# Mutations in an antibody Fv designed against a DUF4279 domain

## The starting design

The starting design was an antibody Fv modelled against a DUF4279 domain-containing protein from Rhodanobacteraceae.

Target sequence: MALFKNSRATIRVMGNSLRPEEVTRLLGYEPTVSQRMGEHIVDPKTGVVRIAKTGMWRLQAEQREPEDLPGQIDELLGKLTGDMRAWATVRETCQIDLFVGLFMSSGNNGLSISPEQLLALGERGIELGLDIYDHSED

Starting Fv sequence: VH: EVQLVESGGGLVQPGGSLRLSCAASGYIFGEYATHWVRQAPGKGLEWVGYNLLELDSTNYNEKFKGRFTISSDKSKNTAYLQMNSLRAEDTAVYYCSRRPVPKGLEYWGQGTLVTVSS VL: DIQMTQSPSSLSASVGDRVTITCRASQAINRKLAWYQQKPGKAPKLLIYSASSLNTGVPSRFSGSGSGTDFTLTISSLQPEDFATYYCQETFTDSFTFGQGTKVEIK

Computed backbone of the complex, before any changes:
């Protein structure tokens, strides 16, 4: 299988009543970006103010080129708590996923995720979301 | 054993106030959201709101926002539903409930009846 | 907020019948859907969670299916004890919205 050109991986916690500081306390690491529902957010490119439709807490792994999703999973989970009760508490009112961007290098690319990493995501209740981009995009 | 027991229901006049209690046992109270759900006589289930102490998180059905307040006392393992400006349509059985993630609401109290009538 | 619409509002069926109840969400809810059974004078009982996962102790004649916005609860062979009202509930948002309910009556 040919490797993807690169990969991006982000753990996202989403919920209307999400308080970023409490998620940070339970998960044990500062987010890359966070917001509360109803927060005024200024688009840095246009200056347009929007109102956040939901709470969001995001931790982005370092982008990898060529693709290294397994390394990004280890990076993210290694920063965050191993206490399964904390993950369960966050899931009481929030949805959690690992949002993965995969950029194709050819007409056929593939990757593998180990059983151990699949279990680690699953026991934390982290949903795997894949967003795959055609290699015709630069 | 997980148990939830509601109390504080009764007869109240329109415009009045009432505080319901939900005594919880058999689990670490602050780690789980306590939900309030009501059911008017002959009607369906209606989600009222929750409080989750560990995340300092509370949310309400928009219908009740401003009149109902959900809170908890960790030292007593008790959730509260404070209802103000009560109306006849608030007459219902009020339940507290808890869901063990990823399930739905699995644990329920037996409910407490609130009657709003002149 | 999200809206949950059940159909039918009521139905009559005989013991042994296959019963199907539908629930539609106003937006996709990523299979985060629960089904409940409620008998008169009792608290609701959780039957199904995550659209299709059977809760502990629930008979195998109950099943759930669906994805996106459209979900179904099926009772494969109706029993006398299944005479009840059934509710769906989304567990995707933190508003936890119920459907309006479906009453199943024995003909």
């Amino acid at each position: 299988m040919a490797l993807f050109k690169n990969s991006r991986a982000t753990i996202r916690v989403m919920g209307n009543s999400l308080r970023p500081e409490e998620v940070t306390r339970l998960l044990g690491y500062e987010p890359t970006v966070s917001q509360r529902m109803g927060e005024h957010i200024v688009d840095p490119k246009t200056g347009v103010v929007r109102i956040a439709k939901t709470g969001m807490w995001r931790l982005q792994a370092e982008q990898r080129e060529p693709e290294d999703l397994p390394g990004q999973i280890d990076e993210l989970l290694g920063k965050l708590t191993g206490d399964m009760r904390a993950w369960a508490t966050v899931r009481e009112t929030c949805q959690i996923d690992l949002f993965v961007g995969l950029f194709m290098s050819s007409g056929n690319n593939g990757l593998s995720i180990s059983p151990e990493q699949l279990l680690a995501l699953g026991e934390r209740g982290i949903e795997l979301g894949l967003d795959i981009y055609d290699h015709s995009e630069d | 054993e997980v148990q939830l027991v509601e109390s504080g229901g009764g007869l109240v006049q329109p415009g009045g106030s009432l505080r319901l209690s939900c005594a919880a046992s058999g689990y670490i109270f602050g780690e789980y959201a306590t939900h309030w759900v009501r059911q008017a006589p002959g009607k369906g289930l209606e989600w009222v709101g929750y409080n989750l102490l560990e995340l300092d998180s509370t949310n309400y059905n928009e219908k009740f926002k401003g009149r109902f307040t959900i809170s908890s006392d960790k030292s007593k393992n008790t959730a509260y539903l404070q209802m103000n400006s009560l109306r006849a349509e608030d007459t219902a059985v009020y339940y507290c409930s808890r869901r063990p993630v990823p399930k739905g609401l699995e644990y329920w109290g037996q409910g407490t009846l609130v009657t709003v009538s002149s | 907020d999200i809206q949950m619409t059940q159909s039918p509002s009521s139905l009559s069926a005989s013991v042994g019948d296959r019963v199907t109840i539908t629930c539609r969400a106003s937006q996709a809810i990523n299979r985060k859907l629960a089904w409940y059974q409620q008998k008169p004078g009792k608290a609701p009982k959780l039957l199904i969670y995550s659209a299709s996962s059977l809760n502990t102790g629930v008979p195998s004649r109950f099943s759930g299916s669906g994805s996106g916005t459209d979900f179904t609860l099926t009772i494969s062979s109706l029993q006398p004890e299944d005479f009840a009202t059934y509710y769906c509930q989304e567990t995707f948002t933190d508003s936890f919205t119920f459907g309006q309910g479906t009453k199943v009556e024995i003909k």

Residues are numbered sequentially along each chain, without an antibody numbering scheme. All structures and effects on binding were computed predictions, and none was measured.

The Fv sat across two target helices and an adjoining loop. In heavy-chain CDR-H2, Leu55 lay against the target's Glu22, Val23, Leu26, Thr89 and Val90, while Glu54 and Asp56 formed salt bridges with target Arg25 and Arg19. CDR-H1 and CDR-H3 met the helix carrying Arg85, Arg91 and Glu92. The light chain reached target Gln95 and Glu127, and both chains hydrogen-bonded to Ser17 in the target loop.

## Heavy-chain Asp56Val

The Asp56Val variant was predicted to lose much of the starting design's affinity. Heavy-chain Asp56 had rested against target Arg19 and Glu22, holding Arg19 through a salt bridge and a backbone hydrogen bond. With valine, the Fv could not be placed reliably on the target, plausibly because a hydrocarbon side chain cannot pair with arginine's charge. The mutation was dropped.

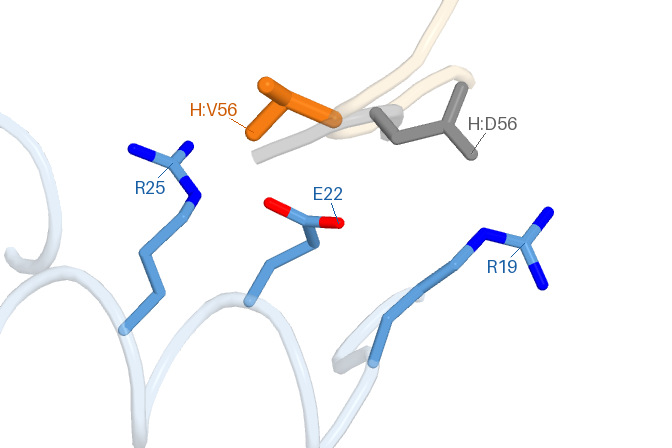
Heavy-chain Asp56Val, overlaid on the earlier pose near target Arg19, Glu22 and Arg25, with the old side chain gray, the new one orange and target residues blue. The close-ups each come from a single predicted structure, whose polar contacts are dashed; the description keeps to bonds found in a majority of the models.

## Heavy-chain Asp56Val/light-chain Phe92Leu

With Asp56Val/Phe92Leu in the starting design, predicted binding fell sharply. Light-chain Phe92, in CDR-L3, had lain against target Gln95 and made a backbone hydrogen bond to it. No dependable binding mode emerged, and neither mutation was kept. Asp56Val had done the same alone, so losing the Arg19 salt bridge may have been sufficient.

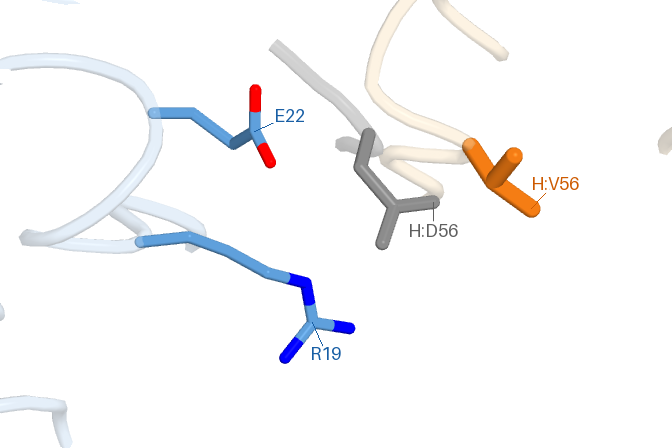
Heavy-chain Asp56Val in the double variant, overlaid on the earlier pose beside target Arg19 and Glu22.

## Light-chain Phe92Leu

When Phe92Leu alone was introduced into the starting design, modelled binding was weakened. Leucine preserved both the packing and the backbone hydrogen bond with target Gln95, and light-chain Lys32 gained a salt bridge to target Glu127. These contacts did not explain the decline, although a flat ring may cover Gln95 better than a smaller, branched side chain. Phenylalanine was retained.

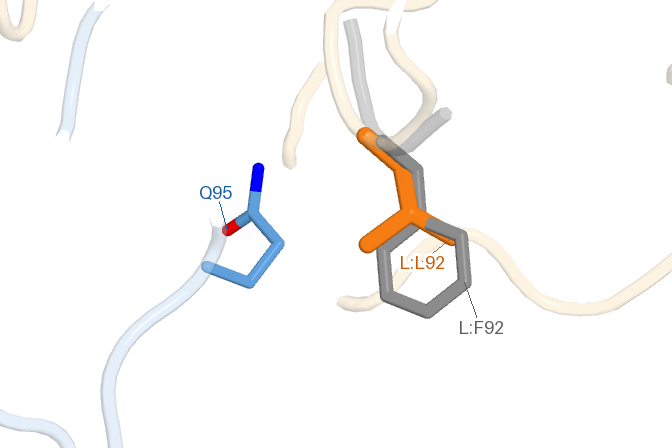
Light-chain Phe92Leu beside target Gln95.

## Heavy-chain Tyr50Arg/Leu55Asn

In our computational screen, Tyr50Arg/Leu55Asn was predicted to bind far more weakly than the starting design. Heavy-chain Tyr50 had hydrogen-bonded to target Ser17 and leaned on Thr93, while Leu55 occupied the largely nonpolar patch between the helices. The variant had no well-defined pose and was discarded. Either a charge replacing the ring or a polar amide facing target Val23, Leu26 and Val90 could have been responsible.

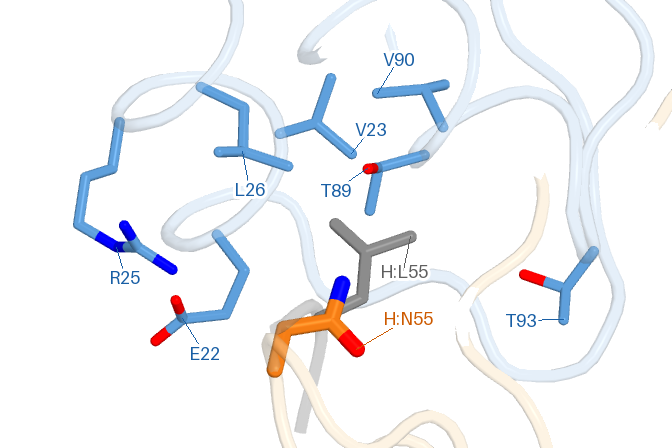
Heavy-chain Leu55Asn, overlaid on the earlier pose among target Glu22, Val23, Arg25, Leu26, Thr89, Val90 and Thr93.

## Light-chain Asp94Ser

Asp94Ser was expected to leave the Fv binding much less tightly than the starting design. Light-chain Asp94, in CDR-L3, had touched target Asn16 and Thr93 and hydrogen-bonded to both the backbone and side chain of Ser17. With serine, the placement became uncertain, perhaps because a short, neutral hydroxyl could not reproduce the carboxylate's bonds. It was not adopted.

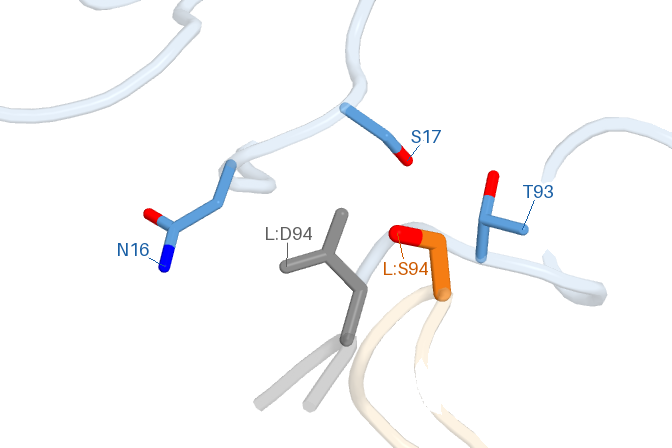
Light-chain Asp94Ser near target Asn16, Ser17 and Thr93.

## Light-chain Asp94Asn

The Asp94Asn variant was predicted to suffer a large loss of affinity relative to the starting design. It too lacked a reliable pose and was set aside. Asparagine is nearly the same size as aspartate but is uncharged and exchanges an accepting oxygen for a donor group. The target's Ser17 loop therefore seemed to need the carboxylate itself.

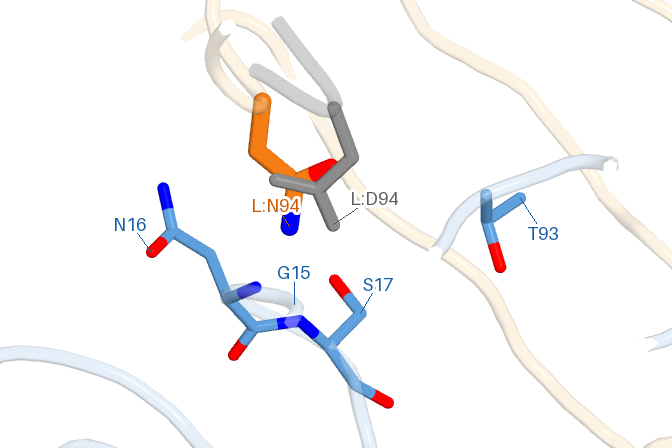
Light-chain Asp94Asn, overlaid on the earlier pose near target Gly15, Asn16, Ser17 and Thr93.

## Heavy-chain Ser57Gly

With Ser57Gly in the starting design, computed binding dropped steeply. Heavy-chain Ser57 had hydrogen-bonded to the backbone of target Ser17, whereas the glycine variant settled into no convincing arrangement. Glycine removes the hydroxyl and may also have loosened CDR-H2, which carried much of the interface. Serine stayed.

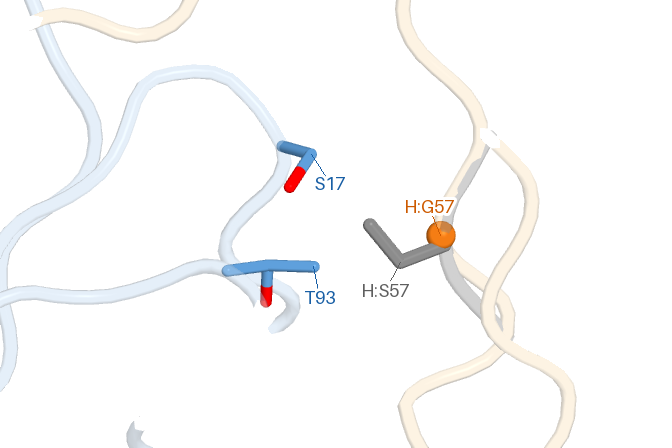
Heavy-chain Ser57Gly near target Ser17 and Thr93.

## Heavy-chain Tyr50Gly/Leu55Pro

When Tyr50Gly/Leu55Pro was introduced into the starting design, predicted binding was greatly weakened. The complex could not be modelled with confidence, and the pair was rejected. Glycine removed the ring that had met target Ser17 and Thr93, while proline shortened the side chain between the helices and may have distorted CDR-H2. Their effects could not be separated.

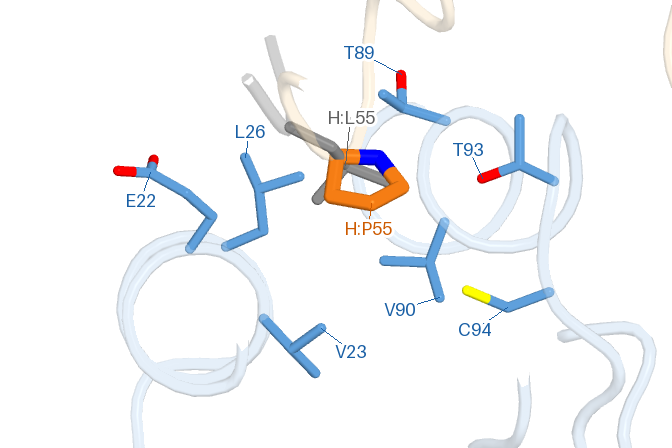
Heavy-chain Leu55Pro, overlaid on the earlier pose among target Glu22, Val23, Leu26, Thr89, Val90, Thr93 and Cys94.

## Heavy-chain Tyr50Thr

The screen predicted much weaker binding for Tyr50Thr than for the starting design. No trustworthy pose was found, and tyrosine was kept. Threonine retains a hydroxyl but probably lacked the reach and surface to engage target Ser17 and Thr93. Losing the ring could thus have accounted for both double variants involving heavy-chain Tyr50, leaving the contribution of Leu55 unresolved.

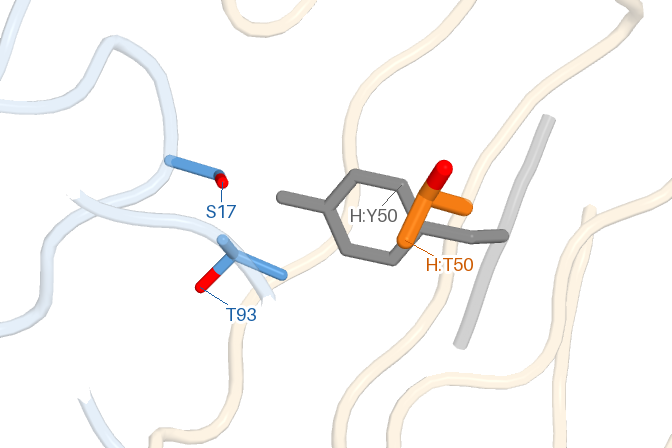
Heavy-chain Tyr50Thr near target Ser17 and Thr93.

## Light-chain Asp94Leu

Asp94Leu was expected to leave the Fv holding the target far less tightly than the starting design did. Its position on the target was poorly defined, and the mutation was discarded. Leucine offers no side-chain hydrogen bonds to target Ser17. Together with the serine and asparagine variants, this suggested that neither bulk nor neutral polarity could replace the carboxylate.

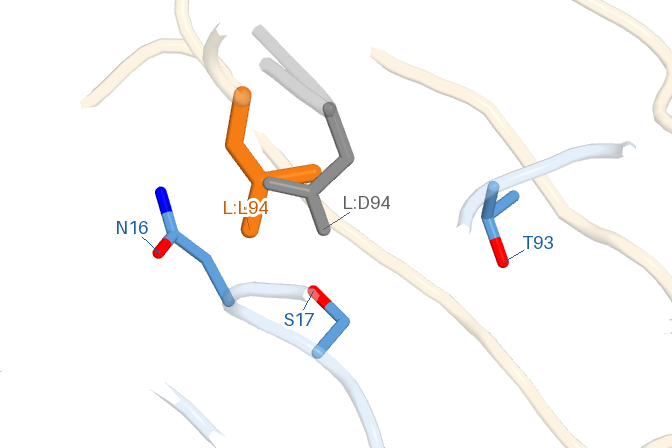
Light-chain Asp94Leu, overlaid on the earlier pose near target Asn16, Ser17 and Thr93.

## Heavy-chain Val101Phe/light-chain Phe92Tyr

The Val101Phe/Phe92Tyr variant was predicted to lose affinity relative to the starting design. Heavy-chain Val101, in CDR-H3, had packed against target Arg91 and Glu92; phenylalanine still touched Arg91 but met Glu92 through a backbone hydrogen bond instead. Light-chain Tyr92 kept the existing interactions with target Gln95. Contacts were also gained elsewhere, including a salt bridge from light-chain Lys32 to target Glu127, so the decline had no clear structural explanation. Neither mutation was carried forward.

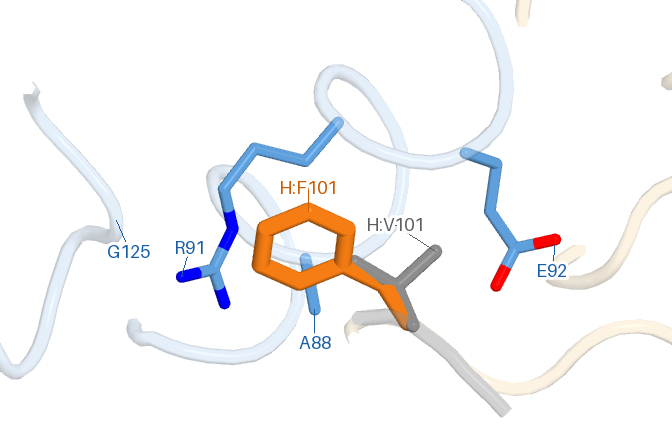
Heavy-chain Val101Phe near target Ala88, Arg91, Glu92 and Gly125.

## Heavy-chain Pro100Arg/Glu106Ala

With Pro100Arg/Glu106Ala in the starting design, predicted binding rose. Neither original CDR-H3 residue had made a persistent target contact. Arg100 only grazed target Glu92, and Ala106 made no lasting contact. Heavy-chain Ser57 gained packing against target Ser17, while heavy-chain Asp56 lost its packing against Arg19 and heavy-chain Arg99 lost its hydrogen bond to the Arg91 backbone.

These shifts did not readily explain the gain. A more positive loop may have suited the acidic Glu92, or removing proline may have eased the loop's conformation. Neither mutation could be credited alone, and the pair became the best design so far.

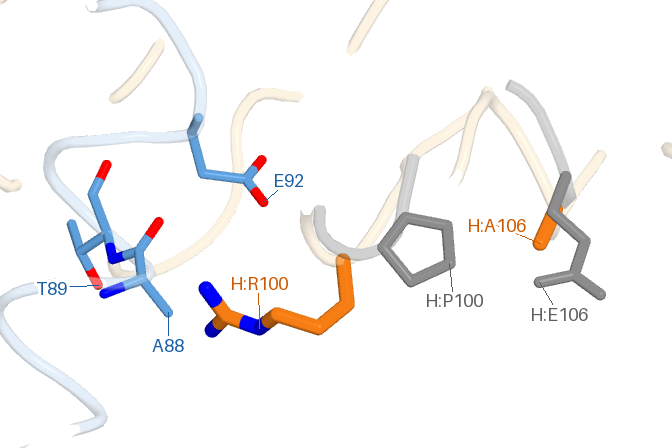
Heavy-chain Pro100Arg/Glu106Ala, shown with target Ala88, Thr89 and Glu92.

## Heavy-chain Tyr32Lys

When Tyr32Lys was introduced into the Pro100Arg/Glu106Ala design, modelled binding improved. Heavy-chain Tyr32, in CDR-H1, had simply packed against target Glu92. Lysine kept that packing and added a salt bridge, the likely source of the gain, since its long side chain could both lie along the glutamate and complement its charge.

Elsewhere, light-chain Thr91 gained a backbone hydrogen bond to target Gln95, and heavy-chain Asp56 regained packing against Arg19 while approaching the like-charged Glu22. Heavy-chain Tyr50 lost its hydrogen bond to target Ser17, heavy-chain Ser57 its packing there, and light-chain Lys32 its packing against Gln95. Tyr32Lys was carried forward.

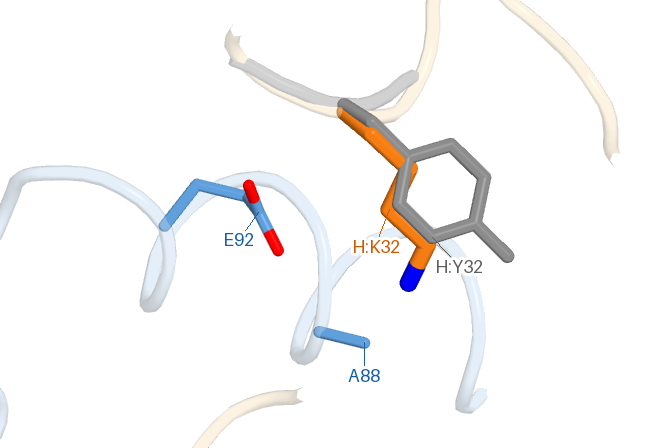
Heavy-chain Tyr32Lys near target Ala88 and Glu92.

## Light-chain Phe92Gly

In the screen, Phe92Gly was predicted to weaken binding relative to the best design so far, which carried Tyr32Lys/Pro100Arg/Glu106Ala. Glycine lost both the packing and the backbone hydrogen bond with target Gln95, and light-chain Asp94 lost its bond to the Ser17 side chain. Heavy-chain Tyr50 and Ser57 regained hydrogen bonds to target Ser17, but these evidently did not compensate. As with leucine, losing the ring appeared costly, and phenylalanine was retained.

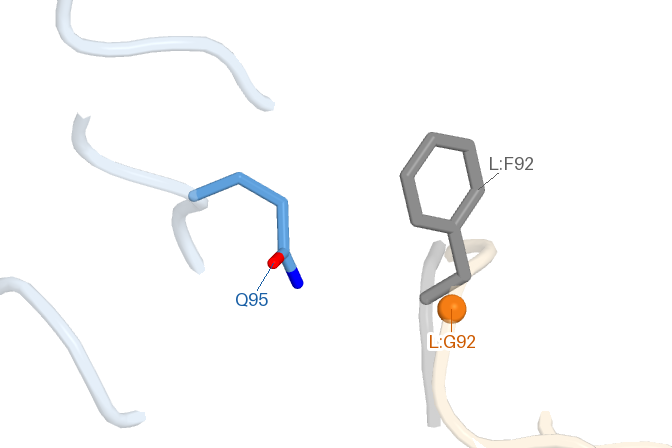
Light-chain Phe92Gly beside target Gln95.

## The final design

The best design overall carried heavy-chain Tyr32Lys/Pro100Arg/Glu106Ala and an unchanged light chain. It was predicted to bind far better than the starting design, although confidence in its modelled interface was only moderate.

Final Fv sequence: VH: EVQLVESGGGLVQPGGSLRLSCAASGYIFGEKATHWVRQAPGKGLEWVGYNLLELDSTNYNEKFKGRFTISSDKSKNTAYLQMNSLRAEDTAVYYCSRRRVPKGLAYWGQGTLVTVSS VL: DIQMTQSPSSLSASVGDRVTITCRASQAINRKLAWYQQKPGKAPKLLIYSASSLNTGVPSRFSGSGSGTDFTLTISSLQPEDFATYYCQETFTDSFTFGQGTKVEIK

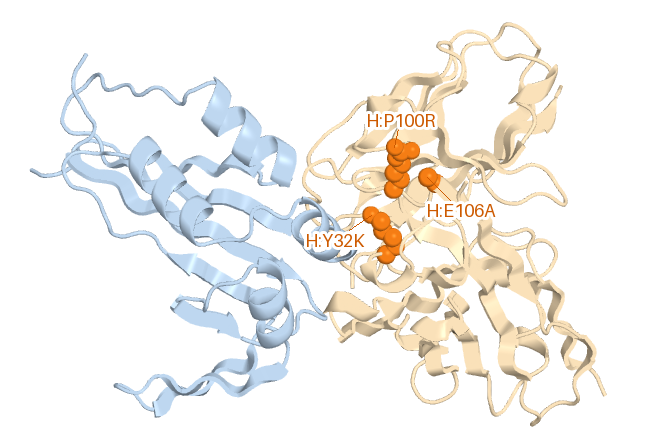
The final complex, with the target pale blue, the Fv pale orange and side chains that differ from the start as orange spheres.

## What this target wants from a binder

The predictions favored a long, positive side chain at heavy-chain position 32, paired with target Glu92. They also favored heavy-chain Arg100 with Ala106, tested only together. Carboxylates were preferred at heavy-chain 56, facing target Arg19, and light-chain 94, facing Ser17. Near that same loop, the predictions favored tyrosine at heavy-chain 50, probably for its ring, and serine over glycine at heavy-chain 57. Phenylalanine at light-chain 92 best suited target Gln95.

Heavy-chain Leu55 supplied nonpolar packing between the helices, and heavy-chain Glu31 and Glu54 paired with target Arg85 and Arg25, although none was tested in isolation. The predictions argued against neutralizing either tested aspartate, shrinking the aromatic side chains at heavy-chain 50 or light-chain 92, or combining heavy-chain Val101Phe with light-chain Phe92Tyr.